A binder to this site on the DUF2188 domain-containing protein from Ureaplasma had to cover aromatic and aliphatic side chains while satisfying the charges and backbone groups among them. All structures and binding effects described here were computed, not measured.

Target sequence: MATVAKKSTTKTQSTEKAAPKPTYYLSPYGDKGWKIMKRGGVRVTKVFKTKKEALEYSKTLCKNQEAVIFIQRKDGSFQDVKNYRDE

Starting 90-residue minibinder: MSEFIKYLKEMLKKIPSMSDKEARDYLKKAIPILEKMVADKDNKQIKSFLKAAKRMLNGKSSSLKGSSKNTYIYMIEALYDLAMAAKEQQ

A model of the two together, with the target as the first chain:
């Protein structure tokens, strides 16, 4: 007796053309540090002592991954966005 | 918050068919509407994001000078994530 194959009805609804490319946040870390963290991620990608170092690293990171990065000020407010995805 | 999120979804639906200039003009008008929808005691990070977006769109931000409409889409997607996170915390 053959068992009836069960069917899966799970279906992806996302558009097939919309490949997800990462988005990052450049945020304060501690009193004087900075972190880069992927949107929706749970771990910090990298920590830096200065914003300049973080920005330099973010440029290479985001260009290589065609990413967007949102940049925050020391007080956590949003300052800027850099789009390397479409550049 | 539900109306706010619904409005963001409609923006994401409409913007792709616009030109870059149309999208920028649309977003400049939409931001004040979004600011009004934010509940008074609610989310200062959302309010900060909207204020920054308004400043960048109305000022001469080098980050947005000559930007494609895709940058505006990414900003709205980020705002959507902030709104979803705020909904979960309340």
């Amino acid at each position: 007796m053959a068992t009836v194959a069960k069917k899966s009805t799970t279906k992806t609804q996302s558009t097939e053309k919309a490949a997800p490319k990462p988005t990052y946040y450049l945020s304060p870390y501690g009193d004087k540090g900075w972190k880069i963290m992927k949107r929706g991620g749970v771990r910090v990608t990298k920590v830096f002592k200065t914003k300049k170092e973080a920005l330099e690293y973010s440029k290479t990171l985001c260009k290589n991954q065609e990413a967007v990065i949102f940049i925050q000020r020391k007080d956590g407010s949003f300052q800027d966005v850099k789009n390397y995805r479409d550049e | 918050m539900s109306e706010f999120i619904k409005y963001l979804k409609e923006m994401l639906k409409k913007i792709p068919s616009m030109s870059d200039k149309e999208a920028r003009d649309y977003l400049k008008k939409a931001i004040p509407i979004l600011e009004k929808m934010v509940a008074d005691k609610d989310n200062k990070q959302i309010k900060s994001f909207l204020k920054a977006a308004k400043r960048m769109l109305n000022g001469k931000s080098s980050s947005l000078k000559g930007s494609s409409k895709n940058t505006y889409i990414y900003m709205i997607e980020a705002l959507y994530d902030l709104a979803m996170a705020a909904k979960e915390q309340q």

Binder helix 3 initially lay against target Phe70, Phe78 and Asp80, while helix 4 reached from target Arg39 across Phe70 and Val81 to Asp86.

## Step 1: positions 49, 60, 71 and 78

As a variant of the starting design, p.Phe49Met/p.Lys60Tyr/p.Thr71Leu/p.Ala78Asn was predicted to bind far more strongly. In helix 3, Met49 retained phenylalanine's contacts with target Phe70 and Phe78. In helix 4, Leu71 traded a hydrogen bond to target Asn83 for nonpolar packing on Val81, and binder Asn78 added a hydrogen bond to target Tyr25 while still touching Phe70. Loop position 60 made no lasting contact. No single mutation could be credited, and all four entered the working design.

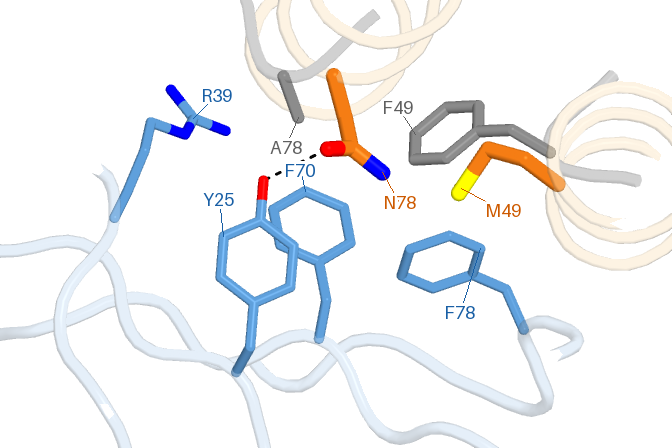
Mutations p.Ala78Asn/p.Phe49Met near target Tyr25, Arg39, Phe70 and Phe78, with old side chains gray, new ones orange and target residues blue. Here and below, any dashes link polar atoms that lie close in one sampled model; the text follows the consensus of the predictions, so the two can differ.

## Step 2: position 52

The mutation p.Ala52Val was predicted to favor binding and was kept. Alanine had only grazed target Gln79, whereas valine rested against Phe78, Gln79 and Asp80, probably filling spare room beside helix 3. Binder Arg55 gained a salt bridge to target Asp80, although binder Asn70 lost Asp86.

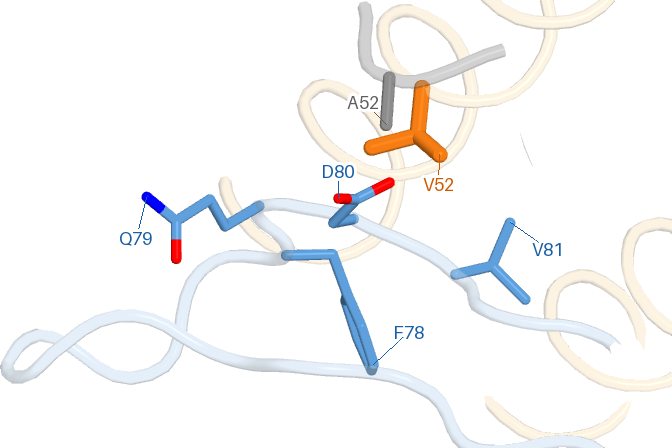
Mutation p.Ala52Val beside target Phe78, Gln79, Asp80 and Val81.

## Step 3: positions 52, 55, 77 and 81

The modelled consequence of p.Val52Ile/p.Arg55Gln/p.Glu77Met/p.Asp81His was greatly weakened binding. No reliable complex emerged. The variant gave up salt bridges from binder Arg55 to target Asp80 and from binder Glu77 and Asp81 to target Arg39, a plausible cause for its rejection.

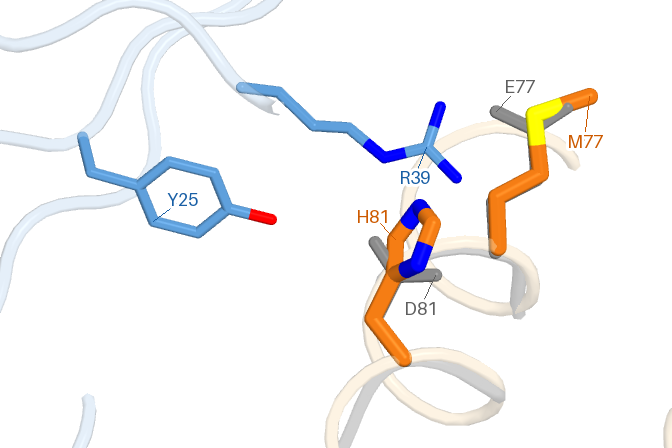
Mutations p.Asp81His/p.Glu77Met, overlaid on the earlier pose near target Tyr25 and Arg39.

## Step 4: positions 49, 52, 55 and 81

Following p.Met49Glu/p.Val52Arg/p.Arg55Glu/p.Asp81Gln, predicted binding was severely impaired, and placement became uncertain. Charges replaced the binder's nonpolar contacts with target Phe78, Glu55 would have faced the like-charged target Asp80, and Gln81 could not form a salt bridge with target Arg39. Any of these might have contributed, and none was kept.

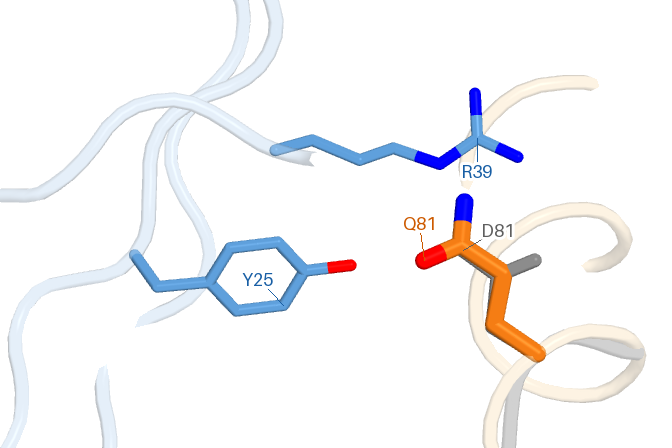
Mutation p.Asp81Gln, overlaid on the earlier pose near target Tyr25 and Arg39.

## Step 5: position 66

For p.Gly66Lys, predicted binding moved upward, and the mutation joined the working design. Neither residue at this loop position held a target contact, but binder Asn70 and Tyr74 regained hydrogen bonds to target Asp86, Tyr74 giving up one to Arg85. The effect seemed indirect, perhaps through a less flexible loop before helix 4.

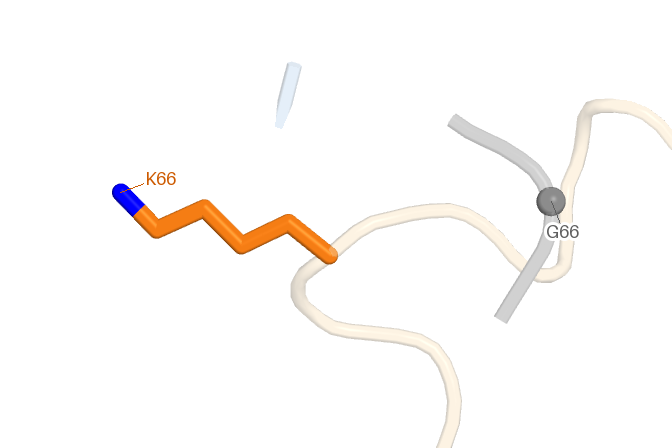
Mutation p.Gly66Lys, with the old binder overlaid on the new pose and no target residue close enough to draw.

## Step 6: positions 70, 77, 78 and 81

Relative to the working design, p.Asn70Leu/p.Glu77Met/p.Asn78His/p.Asp81Glu was a far weaker predicted binder and was dropped. Binder His78 still hydrogen-bonded to target Tyr25, Glu81 still paired with target Arg39, and Met77 made no stable contact. However, Leu70 could not replace asparagine's hydrogen bond to target Asp86. The binder shifted and its Tyr74 also released Asp86, which may explain the decline.

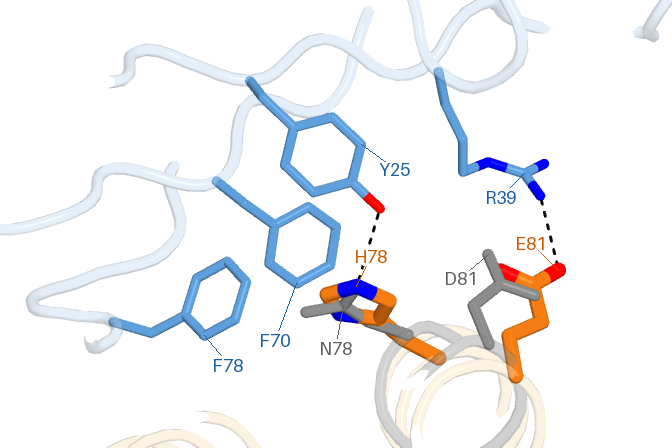
Mutations p.Asn78His/p.Asp81Glu near target Tyr25, Arg39, Phe70 and Phe78.

## Step 7: positions 49, 75, 77 and 78

The set p.Met49Ile/p.Met75Leu/p.Glu77Tyr/p.Asn78Leu was computed to be highly unfavorable for binding and was discarded. Binder Ile49 kept both target phenylalanines, and Tyr77 merely brushed target Arg39. Binder Leu75 lost methionine's contact with target Val81, Leu78 could not hydrogen-bond to target Tyr25, and the bonds to Asp86 disappeared. Nonpolar packing apparently did not compensate.

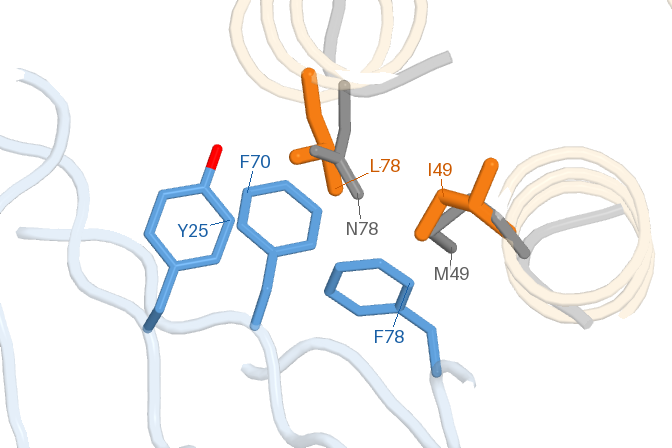
Mutations p.Asn78Leu/p.Met49Ile near target Tyr25, Phe70 and Phe78.

## Step 8: position 48

The predicted consequence of p.Ser48Ala was drastically weakened binding, with no dependable binding mode. In helix 3, serine had nestled against target Ser77 and Phe78 and hydrogen-bonded to the Phe78 backbone. Alanine lacks only the hydroxyl, suggesting that this bond anchored the binder. Serine stayed.

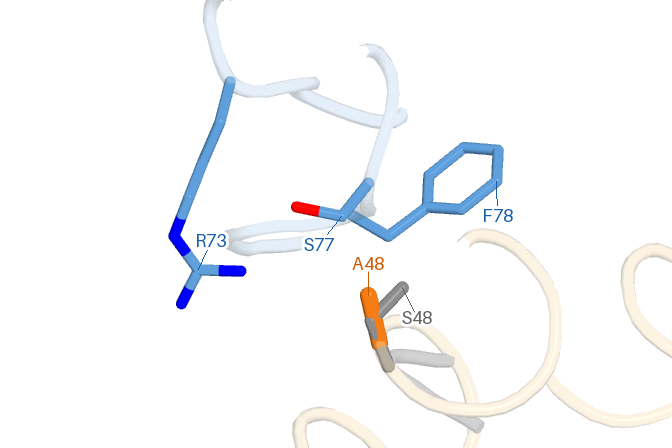
Mutation p.Ser48Ala, overlaid on the earlier pose near target Arg73, Ser77 and Phe78.

## Step 9: position 52

Following p.Val52Ile, modelled binding was essentially unchanged, so valine remained. Isoleucine touched the same target residues, Phe78, Gln79 and Asp80, while binder Arg55 lost its bond to the Gln79 backbone. The extra carbon was tolerated, so it alone was unlikely to explain step 3.

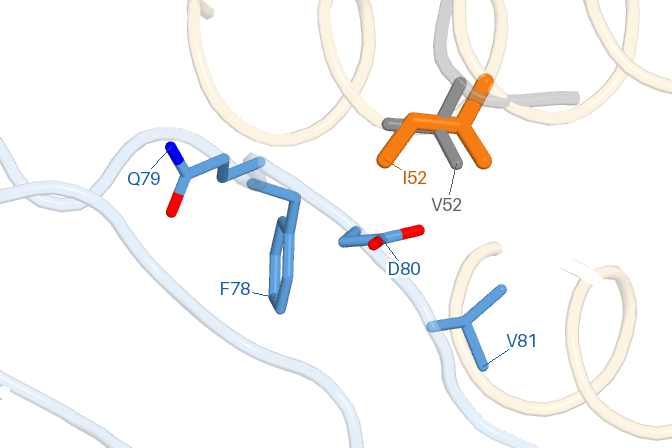
Mutation p.Val52Ile beside target Phe78, Gln79, Asp80 and Val81.

## Step 10: position 45

With p.Gln45Met, predicted binding went sharply downward, and glutamine was retained. Methionine still touched target Phe78 but lacked the amide that had bonded to the Gly76 backbone. The binder moved and lost its hydrogen bonds to target Asp86, suggesting that this helix 3 residue helped orient the interface.

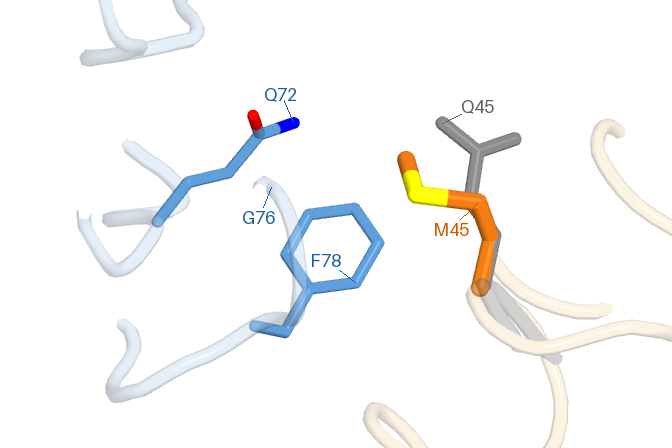
Mutation p.Gln45Met near target Gln72, Gly76 and Phe78, with the old binder overlaid on the new pose.

## Step 11: position 78

Compared with the working design, p.Asn78Tyr was expected to bind much more weakly and was rejected. Tyrosine reached target Tyr25, Phe70 and Phe78 but lost asparagine's hydrogen bond to Tyr25. Binder Gln45 also left target Gly76 and Phe78, possibly displaced by the bulky ring.

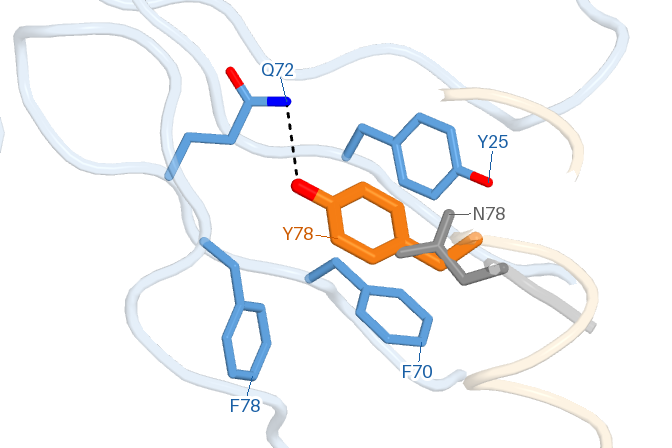
Mutation p.Asn78Tyr among target Tyr25, Phe70, Gln72 and Phe78.

## Step 12: position 74

The mutation p.Tyr74Trp was predicted to be unfavorable for binding and was set aside. From helix 4, tyrosine had spanned target Val68, Asn83, Arg85 and Asp86, hydrogen-bonding to the last. Tryptophan kept only Val68 and Arg85, and binder Asn70 also lost Asp86. The larger ring seemed a poor substitute for the phenol.

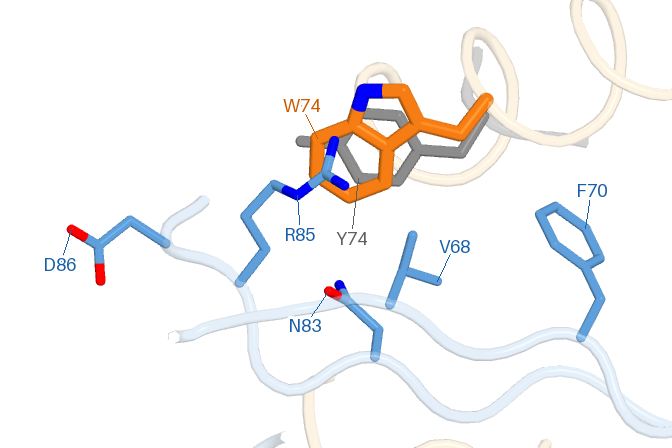
Mutation p.Tyr74Trp near target Val68, Phe70, Asn83, Arg85 and Asp86.

## Step 13: position 74

The computed consequence of p.Tyr74Gln was weakened binding, so tyrosine stayed. Glutamine still touched target Val68 but directed its hydrogen bonds to Thr23 and Arg39. These apparently did not repay the loss of target Asp86 by both this residue and binder Asn70.

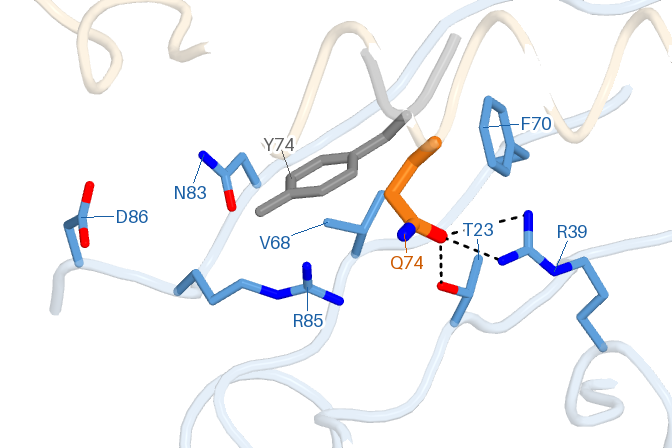
Mutation p.Tyr74Gln near target Thr23, Arg39, Val68, Arg85 and Asp86.

## Step 14: position 78

Following p.Asn78Asp, the complex showed impaired predicted binding, and asparagine was kept. Aspartate preserved the contacts with target Tyr25 and Phe70 and added a salt bridge to Arg39, while binder Leu82 lost target Phe78. The contacts did not fully explain the decline, though desolvating a carboxylate beside aromatic rings may have been costly.

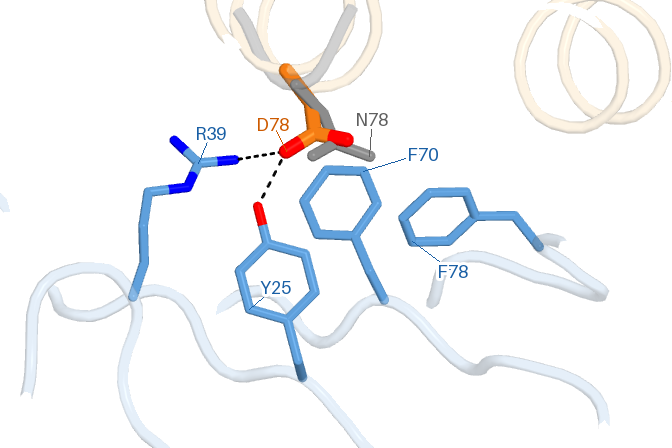
Mutation p.Asn78Asp near target Tyr25, Arg39, Phe70 and Phe78.

## Step 15: position 48

For p.Ser48Val, modelled binding moved steeply downward, and the binder could not be placed reliably. Valine offered branched bulk but no hydroxyl for the target Phe78 backbone, and it was not adopted.

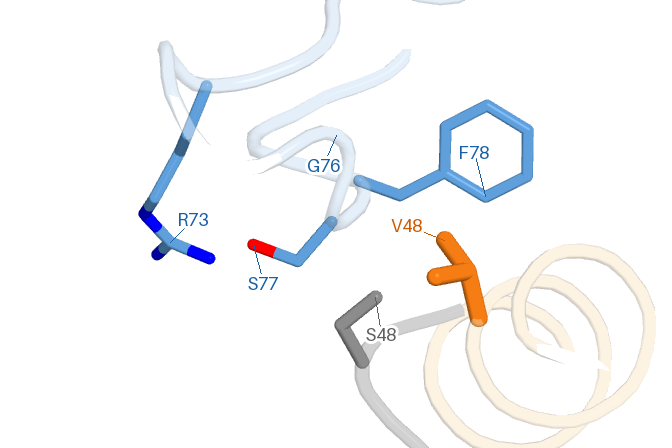
Mutation p.Ser48Val near target Arg73, Gly76, Ser77 and Phe78.

## Step 16: position 48

Against the working design, p.Ser48Glu was a much weaker predicted binder and was discarded. No convincing arrangement was found. Although polar, glutamate was probably too long to reproduce serine's bond to the target backbone, and its carboxylate cannot donate a hydrogen bond.

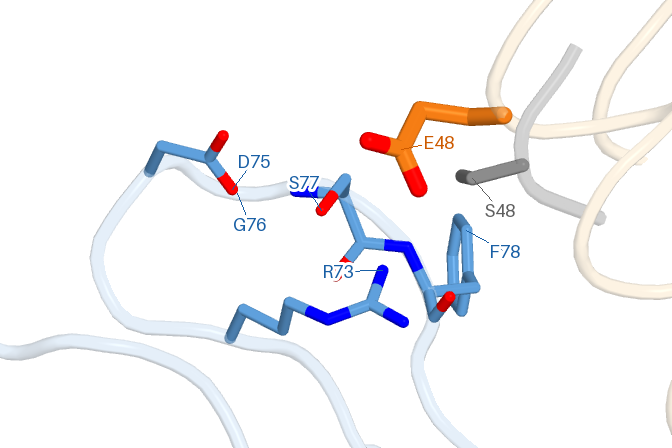
Mutation p.Ser48Glu, overlaid on the earlier pose near target Arg73, Asp75, Gly76, Ser77 and Phe78.

## Step 17: position 48

The mutation p.Ser48Trp was modelled as very unfavorable for binding, leaving the complex poorly defined. Tryptophan presumably neither fitted against target Ser77 and Phe78 nor replaced the backbone bond, so serine remained.

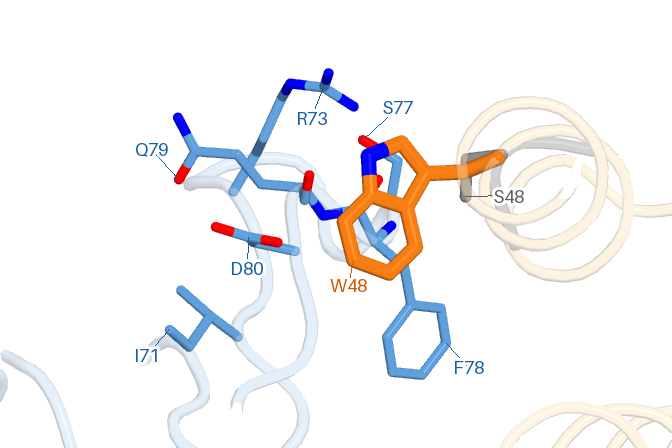
Mutation p.Ser48Trp, overlaid on the earlier pose near target Arg73, Ser77, Phe78 and Gln79.

## Step 18: positions 45, 49, 74 and 82

The expected consequence of p.Gln45Phe/p.Met49Ile/p.Tyr74Ala/p.Leu82Asn was weakened binding, and the set was dropped. Binder Phe45 touched target Gly76 without hydrogen-bonding, Ile49 lost target Phe70, Ala74 lost target Asp86, and Asn82 scarcely reached target Phe78. New packing on target Val68, Phe70 and Val81 may have offset some of these losses.

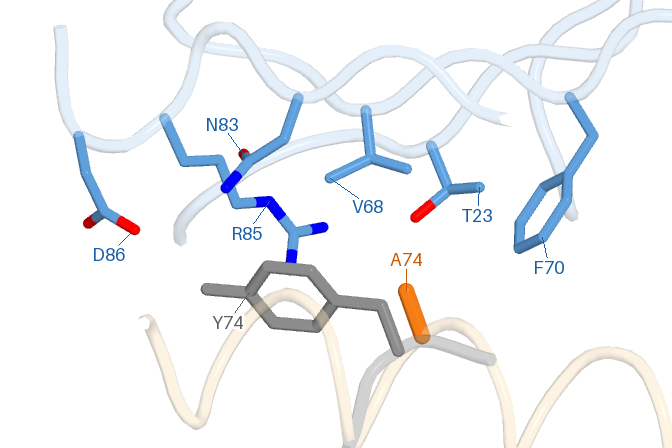
Mutation p.Tyr74Ala near target Val68, Phe70, Asn83, Arg85 and Asp86.

## The resulting design

The best design dated from step 5 and carried p.Phe49Met/p.Ala52Val/p.Lys60Tyr/p.Gly66Lys/p.Thr71Leu/p.Ala78Asn. It had a confidently modelled interface and far stronger predicted binding than the start.

Final sequence: MSEFIKYLKEMLKKIPSMSDKEARDYLKKAIPILEKMVADKDNKQIKSMLKVAKRMLNGYSSSLKKSSKNLYIYMIENLYDLAMAAKEQQ

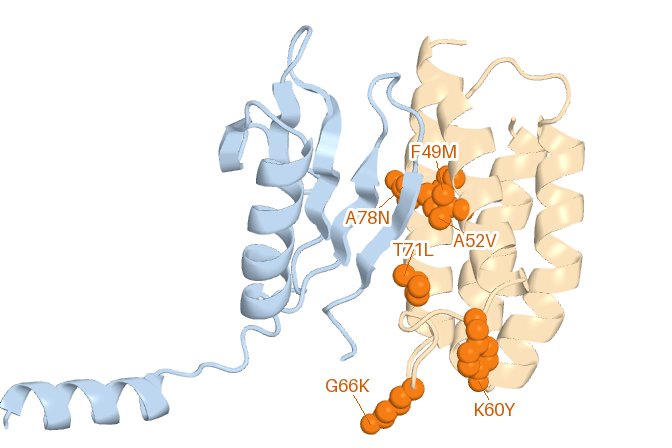
The final complex, with the target pale blue, the binder pale orange and side chains differing from the start as orange spheres.

The predictions favored nonpolar packing bordered by well-placed hydrogen bonds. In binder helix 3, they favored serine's small hydroxyl at 48 and glutamine's amide at 45 for the target backbone at Phe78 and Gly76, with valine or isoleucine at 52. In helix 4, they favored a compact, neutral amide at 78 for target Tyr25 and tyrosine at 74 for target Asp86, alongside binder Asn70. Lysine was preferred to glycine at loop position 66.

Binder Met49, Leu71, Met75 and Leu82 covered target Phe70, Phe78 and Val81, while binder Arg55 met the target Gln79 backbone and binder Asp81 paired with target Arg39, though none was tested alone. The predictions argued against replacing binder Ser48, putting bulk or negative charge at 78, trading hydrogen bonds to the target backbone or Asp86 for packing, and stripping several salt bridges at once.